# A nanobody against a DUF433 domain-containing protein

The target was a DUF433 domain-containing protein from unclassified Bacteroidota.

Target sequence: MNADDFASKDIRVMRGAVVFKGTRVPLERIVNYLKGNYTIDATLEDYPGVERAQVEAFLDYALQSTEADLASVEDLDAHSAR

Starting nanobody, numbered sequentially rather than by an antibody scheme: QVQLQESGGGLVQAGGSLRLSCAASGNSIRTYDMGWYRQAPGKERELVASILPPSQTIYADSVKGRFTISRDNAKNTVYLQMNSLKPEDTAVYYCAAVSVAIGLIDYDDPSEWQYWGQGTQVTVSS

Predicted starting complex, target first:
């Protein structure tokens, strides 16, 4: 999956902030709610243009990207290619 | 439509404290970015503090550690606790609001805010 499945960046929307696709809502706004111990459903009451599937896709992408980044570190350690 | 009314300004000696209130009506502030600006005579309005839903706060460097923004959604009111006041804090203080549906990107840009109060004077004597 790619980030453009759930997010977009356009200079004419929120000065080029990364927003949920089809909305003016920066990803940061949703992240701040989740860090504040709000559920996805409680968060989306304040941001009704954002769909639950988009938030879940963002979280899945973050997991995928984290695992991909660290796979290279494990390979280097395992082969002693340093 | 949101109407904002500031109160709590006055004259205070340097080192003193004041608590400003911004009472909102017309809509719940729960889904609004809220902020305090100030303007001294002959100067541009400048951001003092903002509070974004649910509870993110942003402060100007000149007030960090001295001022605290907070809100009470049940009272539909935003507060600015101002401690260790200095003569340089003398200004008219304005409350401002913008719906999260519009949102802020540049917290320092007064043109991003939808609604403004009429202001309350704070004077800090040396």
């Amino acid at each position: 999956m790619n980030a453009d499945d759930f997010a977009s960046k356009d200079i004419r929307v929120m000065r080029g902030a990364v927003v949920f696709k089809g909305t003016r809502v920066p990803l940061e706004r949703i992240v701040n709610y989740l860090k504040g111990n709000y559920t996805i459903d409680a968060t989306l009451e304040d941001y009704p243009g954002v769909e639950r599937a988009q938030v879940e896709a963002f979280l899945d992408y973050a997991l995928q990207s984290t695992e991909a980044d660290l796979a290279s570190v494990e390979d280097l350690d395992a082969h002693s290619a340093r | 439509q949101v109407q904002l009314q500031e109160s709590g300004g006055g004259l205070v000696q340097a080192g003193g404290s004041l608590r400003l209130s911004c009472a909102a009506s017309g809509n719940s502030i729960r889904t609004y970015d809220m902020g305090w600006y100030r303007q001294a005579p002959g100067k541009e309005r400048e951001l003092v503090a903002s509070i974004l839903p649910p509870s993110q706060t942003i402060y100007a460097d000149s007030v960090k550690g001295r001022f605290t923004i907070s809100r009470d959604n049940a009272k539909n009111t935003v507060y600015l606790q101002m401690n260790s006041l200095k003569p340089e804090d003398t200004a008219v203080y304005y409350c401002a609001a913008v719906s999260v549906a519009i949102g802020l990107i540049d917290y320092d840009d007064p043109s991003e805010w939808q609604y403004w109060g009429q202001g309350t004077q704070v004077t800090v004597s040396s």

All structures and binding outcomes here were computed, and none was measured.

## Position 102 in CDR3

Trial 1 made the replacement I102T, and the model predicted that affinity would hold steady. The binder's isoleucine had only grazed target M14 and R24, and threonine did the same. The side chain appeared to bury too little for a smaller, more polar one to matter. The starting design remained the baseline, the best design so far.

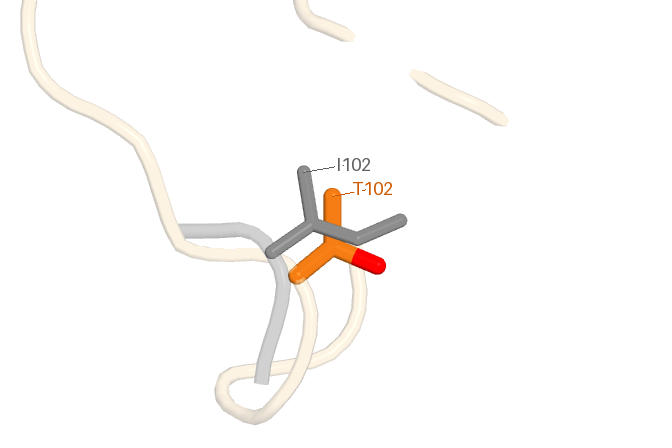
I102T, with no target residue near enough to draw; close-ups show the old side chain in gray, the new one in orange and target residues in blue. In every panel, a dashed line is a polar contact in that particular model; the text goes by what most predictions agree on, which may be fewer bonds.

## CDR1 and CDR2 against the target's helical residues

Given D33N in trial 2, the model expected greatly diminished binding. The binder's D33 had formed a salt bridge with R29, on a target helix, and the variant could not be placed on the target with confidence. Asparagine keeps roughly the shape of aspartate but lacks its charge, which suggested that the charge was what mattered.

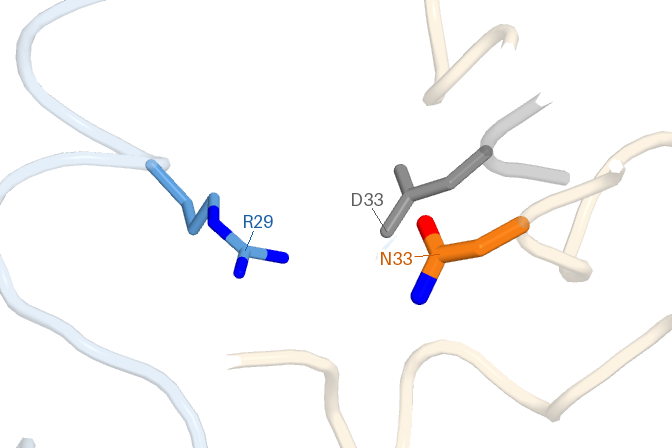
D33N, shown with target R29.

L52F, in trial 3, was judged likely to be detrimental to binding. The CDR2 leucine had lain just within reach of target R29, and phenylalanine yielded no dependable complex. So faint a contact could hardly account for the loss, although a rigid ring might have crowded the arginine or disturbed the binder's own loop.

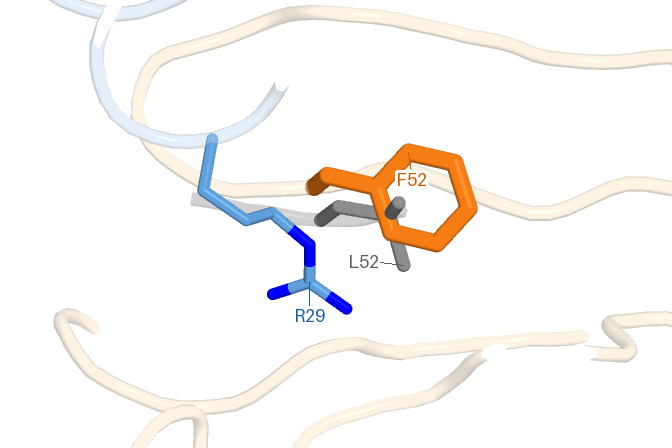
L52F, shown with target R29.

Trial 4 set P54K against the baseline, and the variant was predicted to bind much more weakly. The binder's proline had rested against the aromatic side chains of target Y33 and Y38, while the lysine variant had no reliable binding mode. Proline offers a compact nonpolar ring and restrains the backbone, and a flexible, charged lysine probably gave up both advantages.

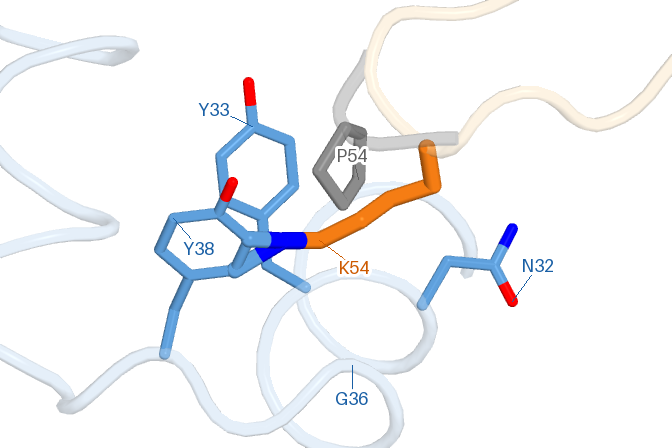
P54K, shown with target N32, Y33, G36 and Y38.

## The binder's loops around target R29 and R15

As a result of G103Y+L104Y in trial 5, predicted affinity fell sharply. In CDR3, G103 had brushed target M14 and R29, and the backbone of L104 had hydrogen-bonded to R29. With two tyrosines there, the model could not settle on a complex. Adjacent rings may have been too bulky for this stretch, but neither replacement could be blamed individually.

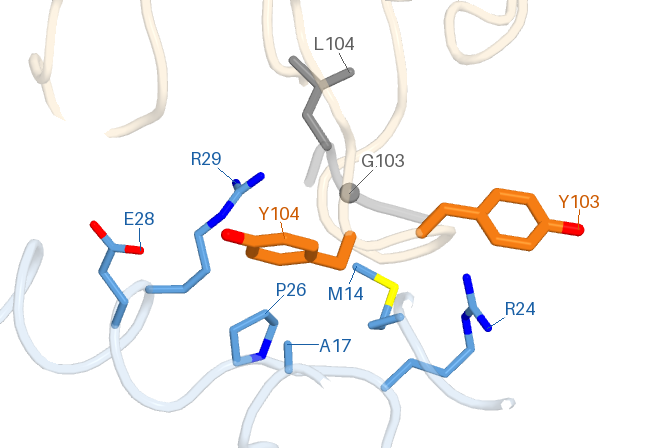
G103Y+L104Y laid onto the earlier design's pose, with target M14, A17, R24, P26, E28 and R29.

Trial 6 gave the binder D33S, and its affinity was predicted to drop steeply. No trustworthy pose remained once serine took the place of the aspartate that had paired with target R29. Serine and asparagine can both hydrogen-bond, yet neither had substituted for the acid. The simplest inference was that R29 needed a negative partner here.

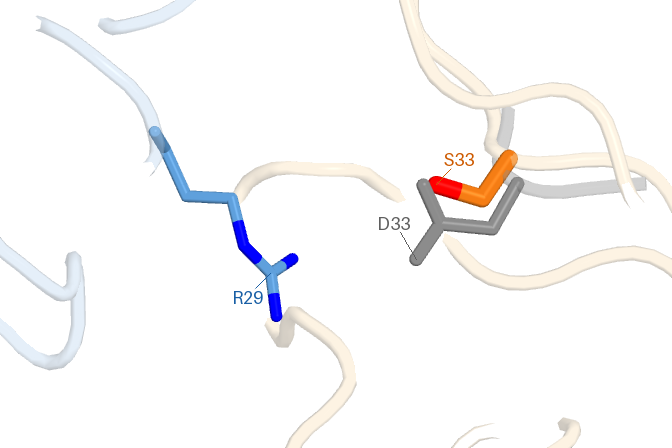
D33S, shown with target R29.

With I105F in trial 7, the model expected essentially unaltered binding. The binder's isoleucine had lain against both M14 and R15 in a target loop, whereas phenylalanine kept only the R15 contact. A flat ring against the arginine may have made up for the lost methionine contact. With no clear gain, the replacement was not carried forward.

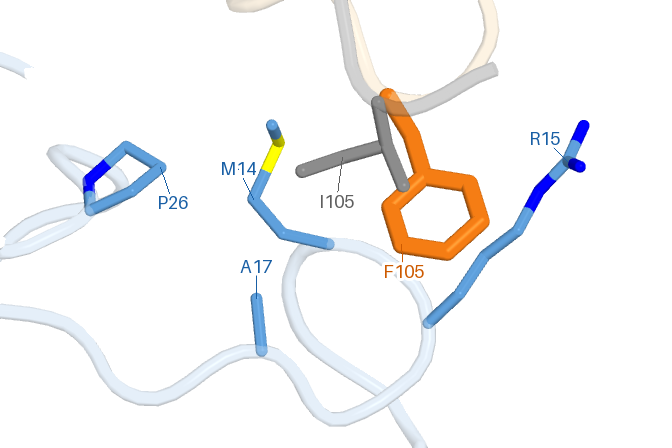
I105F, shown with target M14, R15, A17 and P26.

P54G+G103A, in trial 8, was predicted to be strongly detrimental. The baseline had P54 against target Y33 and Y38, and G103 lightly touching target M14 and R29, but the variant's placement was uncertain. Losing the proline ring could have been sufficient, in keeping with P54K. The effect of the alanine could not be separated from it.

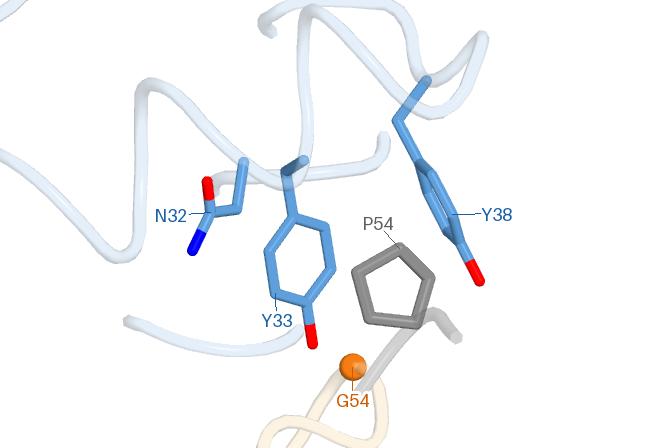
The P54G replacement, shown with target N32, Y33 and Y38.

In trial 9, the L104K variant was modelled as binding more weakly than the baseline. The binder's leucine had engaged target R29 through a backbone hydrogen bond, and lysine produced no convincing complex. Lysine has the same backbone groups, so the side chain was the likely cause, perhaps because it brought a positive charge close to the arginine.

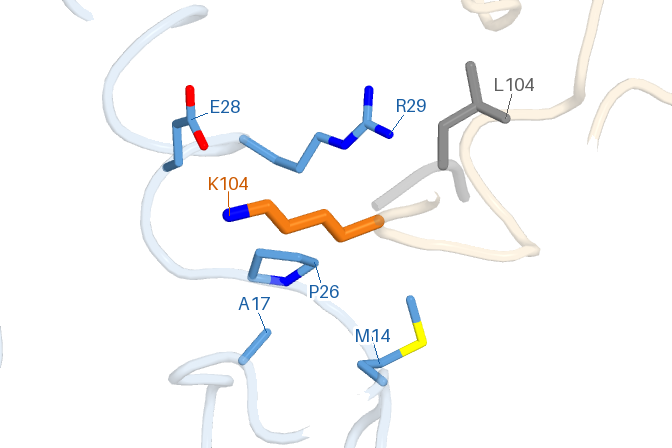
L104K, shown with target M14, A17, P26, E28 and R29.

After L104V in trial 10, predicted affinity held. Valine preserved the backbone hydrogen bond to target R29 that leucine had made. Set beside the lysine result, this suggested that binder position 104 served mainly through its main chain and tolerated a modest aliphatic side chain. The baseline kept its leucine.

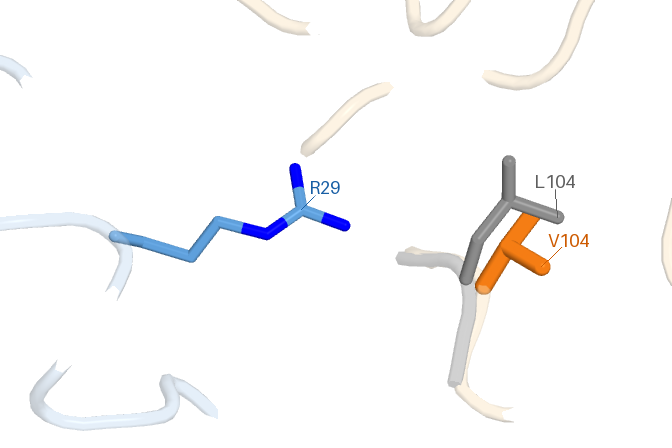
L104V, shown with target R29.

## CDR3 at target M14 and R24, and CDR2 at the tyrosines

Trial 11 gave the binder I102S, and affinity was expected to stay about level. Serine, like the isoleucine before it, made only glancing contact with target M14 and R24. Together with I102T, this indicated that the side chain at 102 contributed little, and the starting design stayed as the baseline.

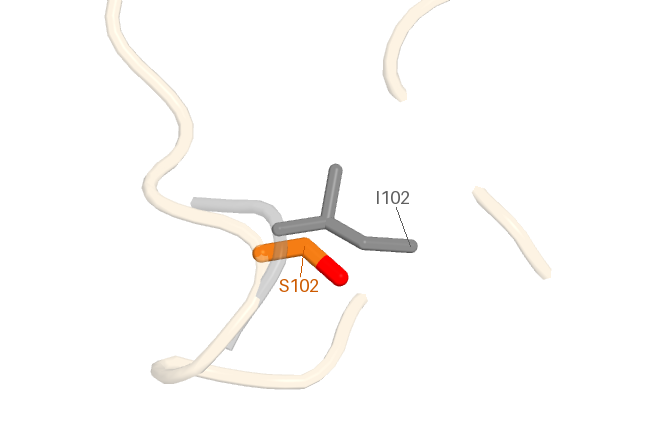
I102S, with no target residue close enough to be drawn.

Given G103L in trial 12, the model expected improved binding. Where glycine had merely skimmed target M14 and R29, leucine nestled against M14, R24, V25 and Y47. It appeared to fill a largely nonpolar space that glycine had left empty. Elsewhere, the backbone of binder I102 gained a hydrogen bond to target R24, while binder T31 eased away from target D46. G103L was carried forward as the new baseline.

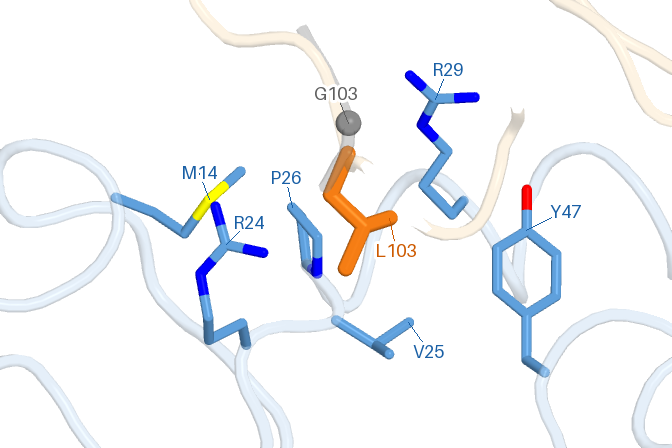
G103L, shown with target M14, R24, V25, P26, R29 and Y47.

P54H+L103Y, in trial 13, was judged likely to be highly detrimental to binding. It removed both the proline facing target Y33 and Y38 and the leucine seated among target M14, R24, V25 and Y47, and no credible pose emerged. Histidine may have been a poor substitute for the proline, or tyrosine too large for the leucine's space. The paired replacements left that question open.

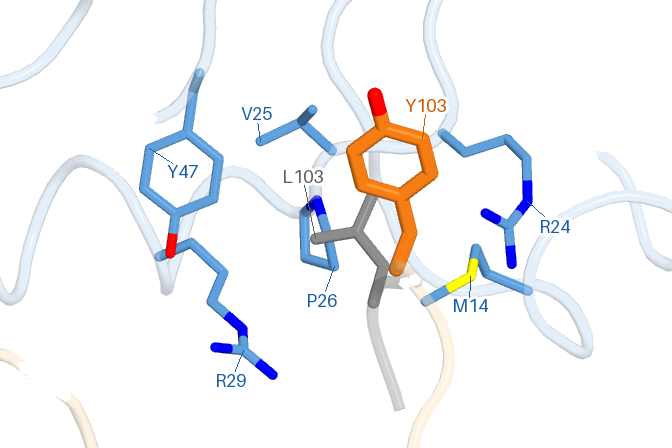
The L103Y replacement laid onto the earlier design's pose, with target M14, R24, V25, P26, R29 and Y47.

Trial 14 compared L52R+P53L with the baseline, and the variant was predicted to bind far more weakly. Binder L52 had sat at the edge of target R29 and P53 had leaned on target Y33, but the variant could not be positioned reliably. The new arginine may have been repelled by R29, and leucine may have reshaped or overfilled the CDR2 turn. Neither explanation was tested alone.

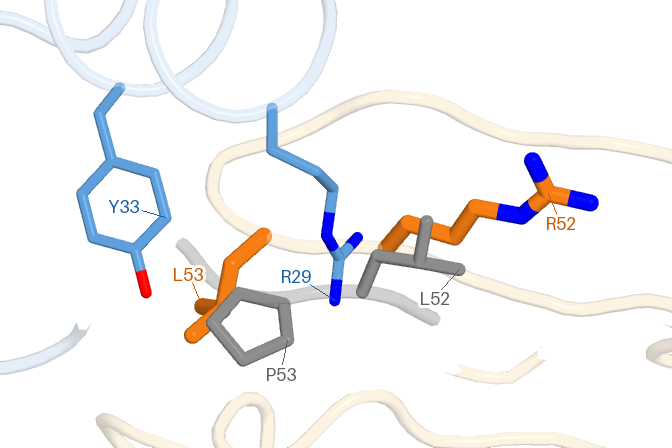
L52R+P53L, shown with target R29 and Y33.

## CDR3 along target R15, and CDR2 at target Y33

As a result of I105V in trial 15, predicted affinity increased. The binder's valine lay against target M14 and R15 just as isoleucine had, so the contacts did not explain the gain. A slightly shorter side chain may have sat more comfortably, although the tolerance of phenylalanine argued against a simple size limit. I105V joined G103L in the baseline.

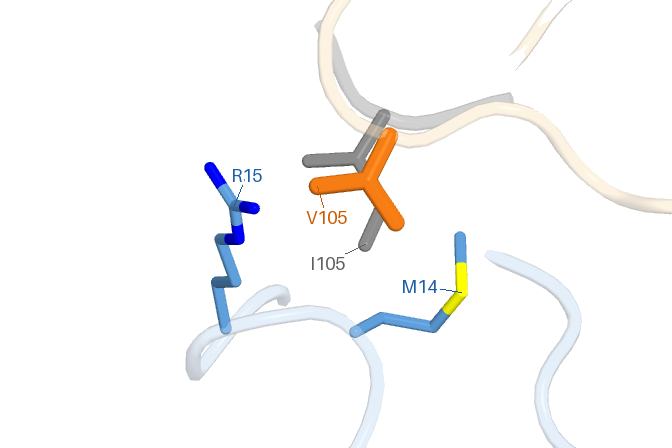
I105V, shown with target M14 and R15.

Trial 16 gave the binder T31V+D106P, and its affinity was predicted to fall. Position 31 stayed marginal to target D46 with either side chain. At 106, a salt bridge with target R15 gave way to simple packing by proline. Binder V105 also lost its hold on R15, while binder L52 came to rest against target R29. The changes around R15 were the more plausible cause, though D106P was not isolated, and the baseline stood.

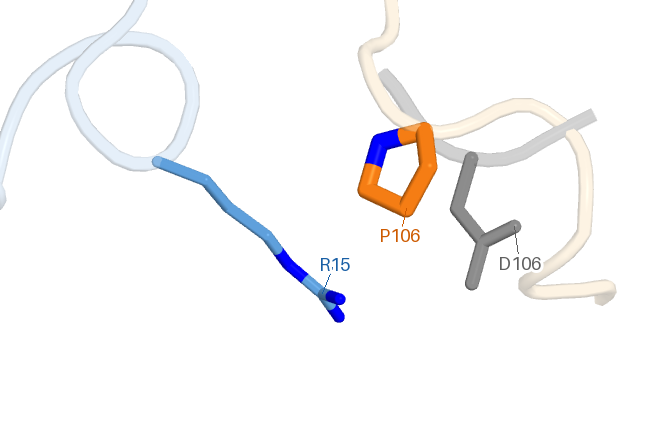
The D106P replacement, shown with target R15.

With P53S+Y107D in trial 17, the model expected improved binding. The binder's serine kept the packing that proline had made against target Y33 and added a hydrogen bond to it. In CDR3, Y107 had been hydrogen-bonding to target R29, whereas aspartate made no lasting contact. The new bond to Y33 offered one explanation, and extra negative charge near an arginine-rich surface offered another. Neither replacement could be credited alone, and both entered the baseline.

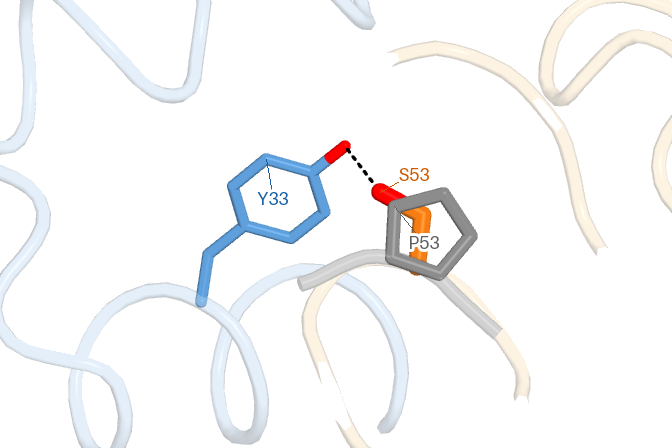
The P53S replacement, shown with target Y33.

S53P+L103G, in trial 18, was predicted to be detrimental. Restoring these two starting residues kept the packing on target Y33 but removed the hydrogen bond to it. Position 103 went from its seat among target M14, R24, V25 and Y47 to a faint touch on M14 and R29. Binder Q56 also lost a hydrogen bond to target E28 and its packing against N32.

In exchange, binder T31 packed against target D46, the I102 backbone bonded to target R24, and D109 formed a salt bridge with target R15. These gains evidently did not compensate, which agreed with the earlier benefit of leucine at 103. The baseline was kept.

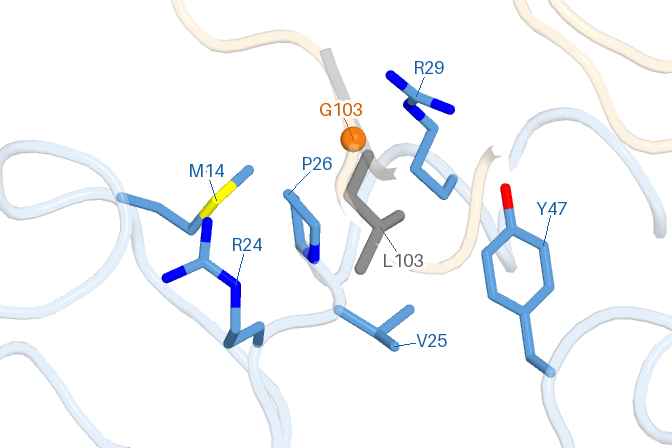
The L103G replacement, shown with target M14, R24, V25, P26, R29 and Y47.

In trial 19, the S53T+L103T variant was modelled as binding far more weakly than the baseline. Despite its hydroxyl, threonine at 53 only packed against target Y33, without serine's hydrogen bond. Threonine at 103 contacted target M14, P26 and R29, but no longer R24, V25 or Y47. Binder Q56 again lost its bond to target E28 and its packing on N32, while binder D109 gained a salt bridge with target R15. Threonine's branching may have misdirected the hydroxyl at 53, and it was probably too short and polar at 103, but the two effects could not be separated.

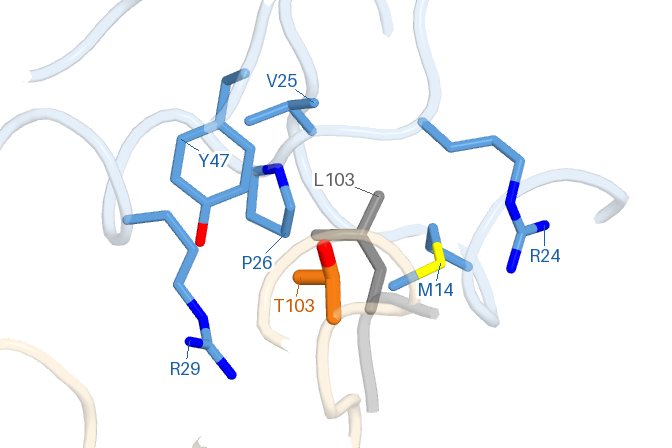
The L103T replacement, shown with target M14, R24, V25, P26, R29 and Y47.

## The whole interface

The best design came from trial 17 and carried P53S+G103L+I105V+Y107D. It was predicted to bind far better than the starting nanobody, with moderate confidence in the modelled interface.

Final sequence: QVQLQESGGGLVQAGGSLRLSCAASGNSIRTYDMGWYRQAPGKERELVASILSPSQTIYADSVKGRFTISRDNAKNTVYLQMNSLKPEDTAVYYCAAVSVAILLVDDDDPSEWQYWGQGTQVTVSS

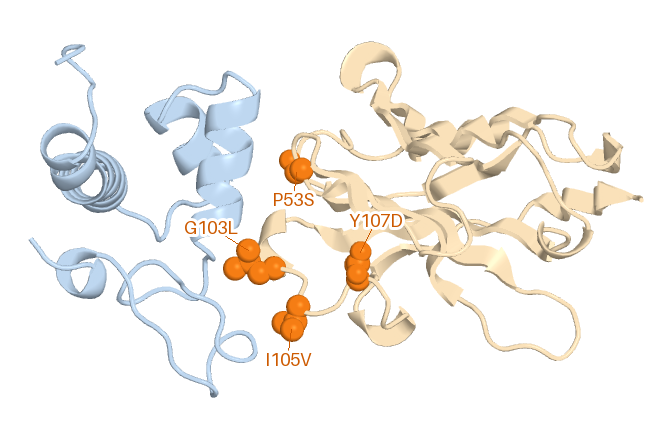
The whole final complex, with the target in pale blue, the binder in pale orange and the side chains that differ from the start as orange spheres.

The predictions favored charge pairing with this target. An acid at binder position 33, facing target R29, had the clearest support, since both neutral replacements were very costly. Binder D106 paired with target R15 and appeared worth keeping, though it was replaced only alongside another residue. Binder R30 paired with target D46 but was never varied.

In CDR3, the predictions favored leucine at 103 to fill the space lined by target M14, R24, V25 and Y47, a tyrosine that binder V100 also contacted. Valine was preferred at 105, against target M14 and R15. Position 104 accepted leucine or valine, and 102 accepted small polar residues without benefit.

In CDR2, they favored proline at 54 against target N32, Y33 and Y38, since every variant lacking it fared much worse. Serine at 53 supplied a hydrogen bond to target Y33, though its gain came jointly with D107. Binder Q56, never varied, hydrogen-bonded to target E28 and N32.

The predictions disfavored neutralizing D33, replacing P54, and putting phenylalanine at 52 or lysine at 104. Arginine at 52 and tyrosine or threonine at 103 also called for caution, although they were seen only in combinations. Overall, the modelled target preferred acids opposite R15 and R29, a compact CDR2 turn against Y33 and Y38, and a medium-sized aliphatic side chain reaching V25 and Y47.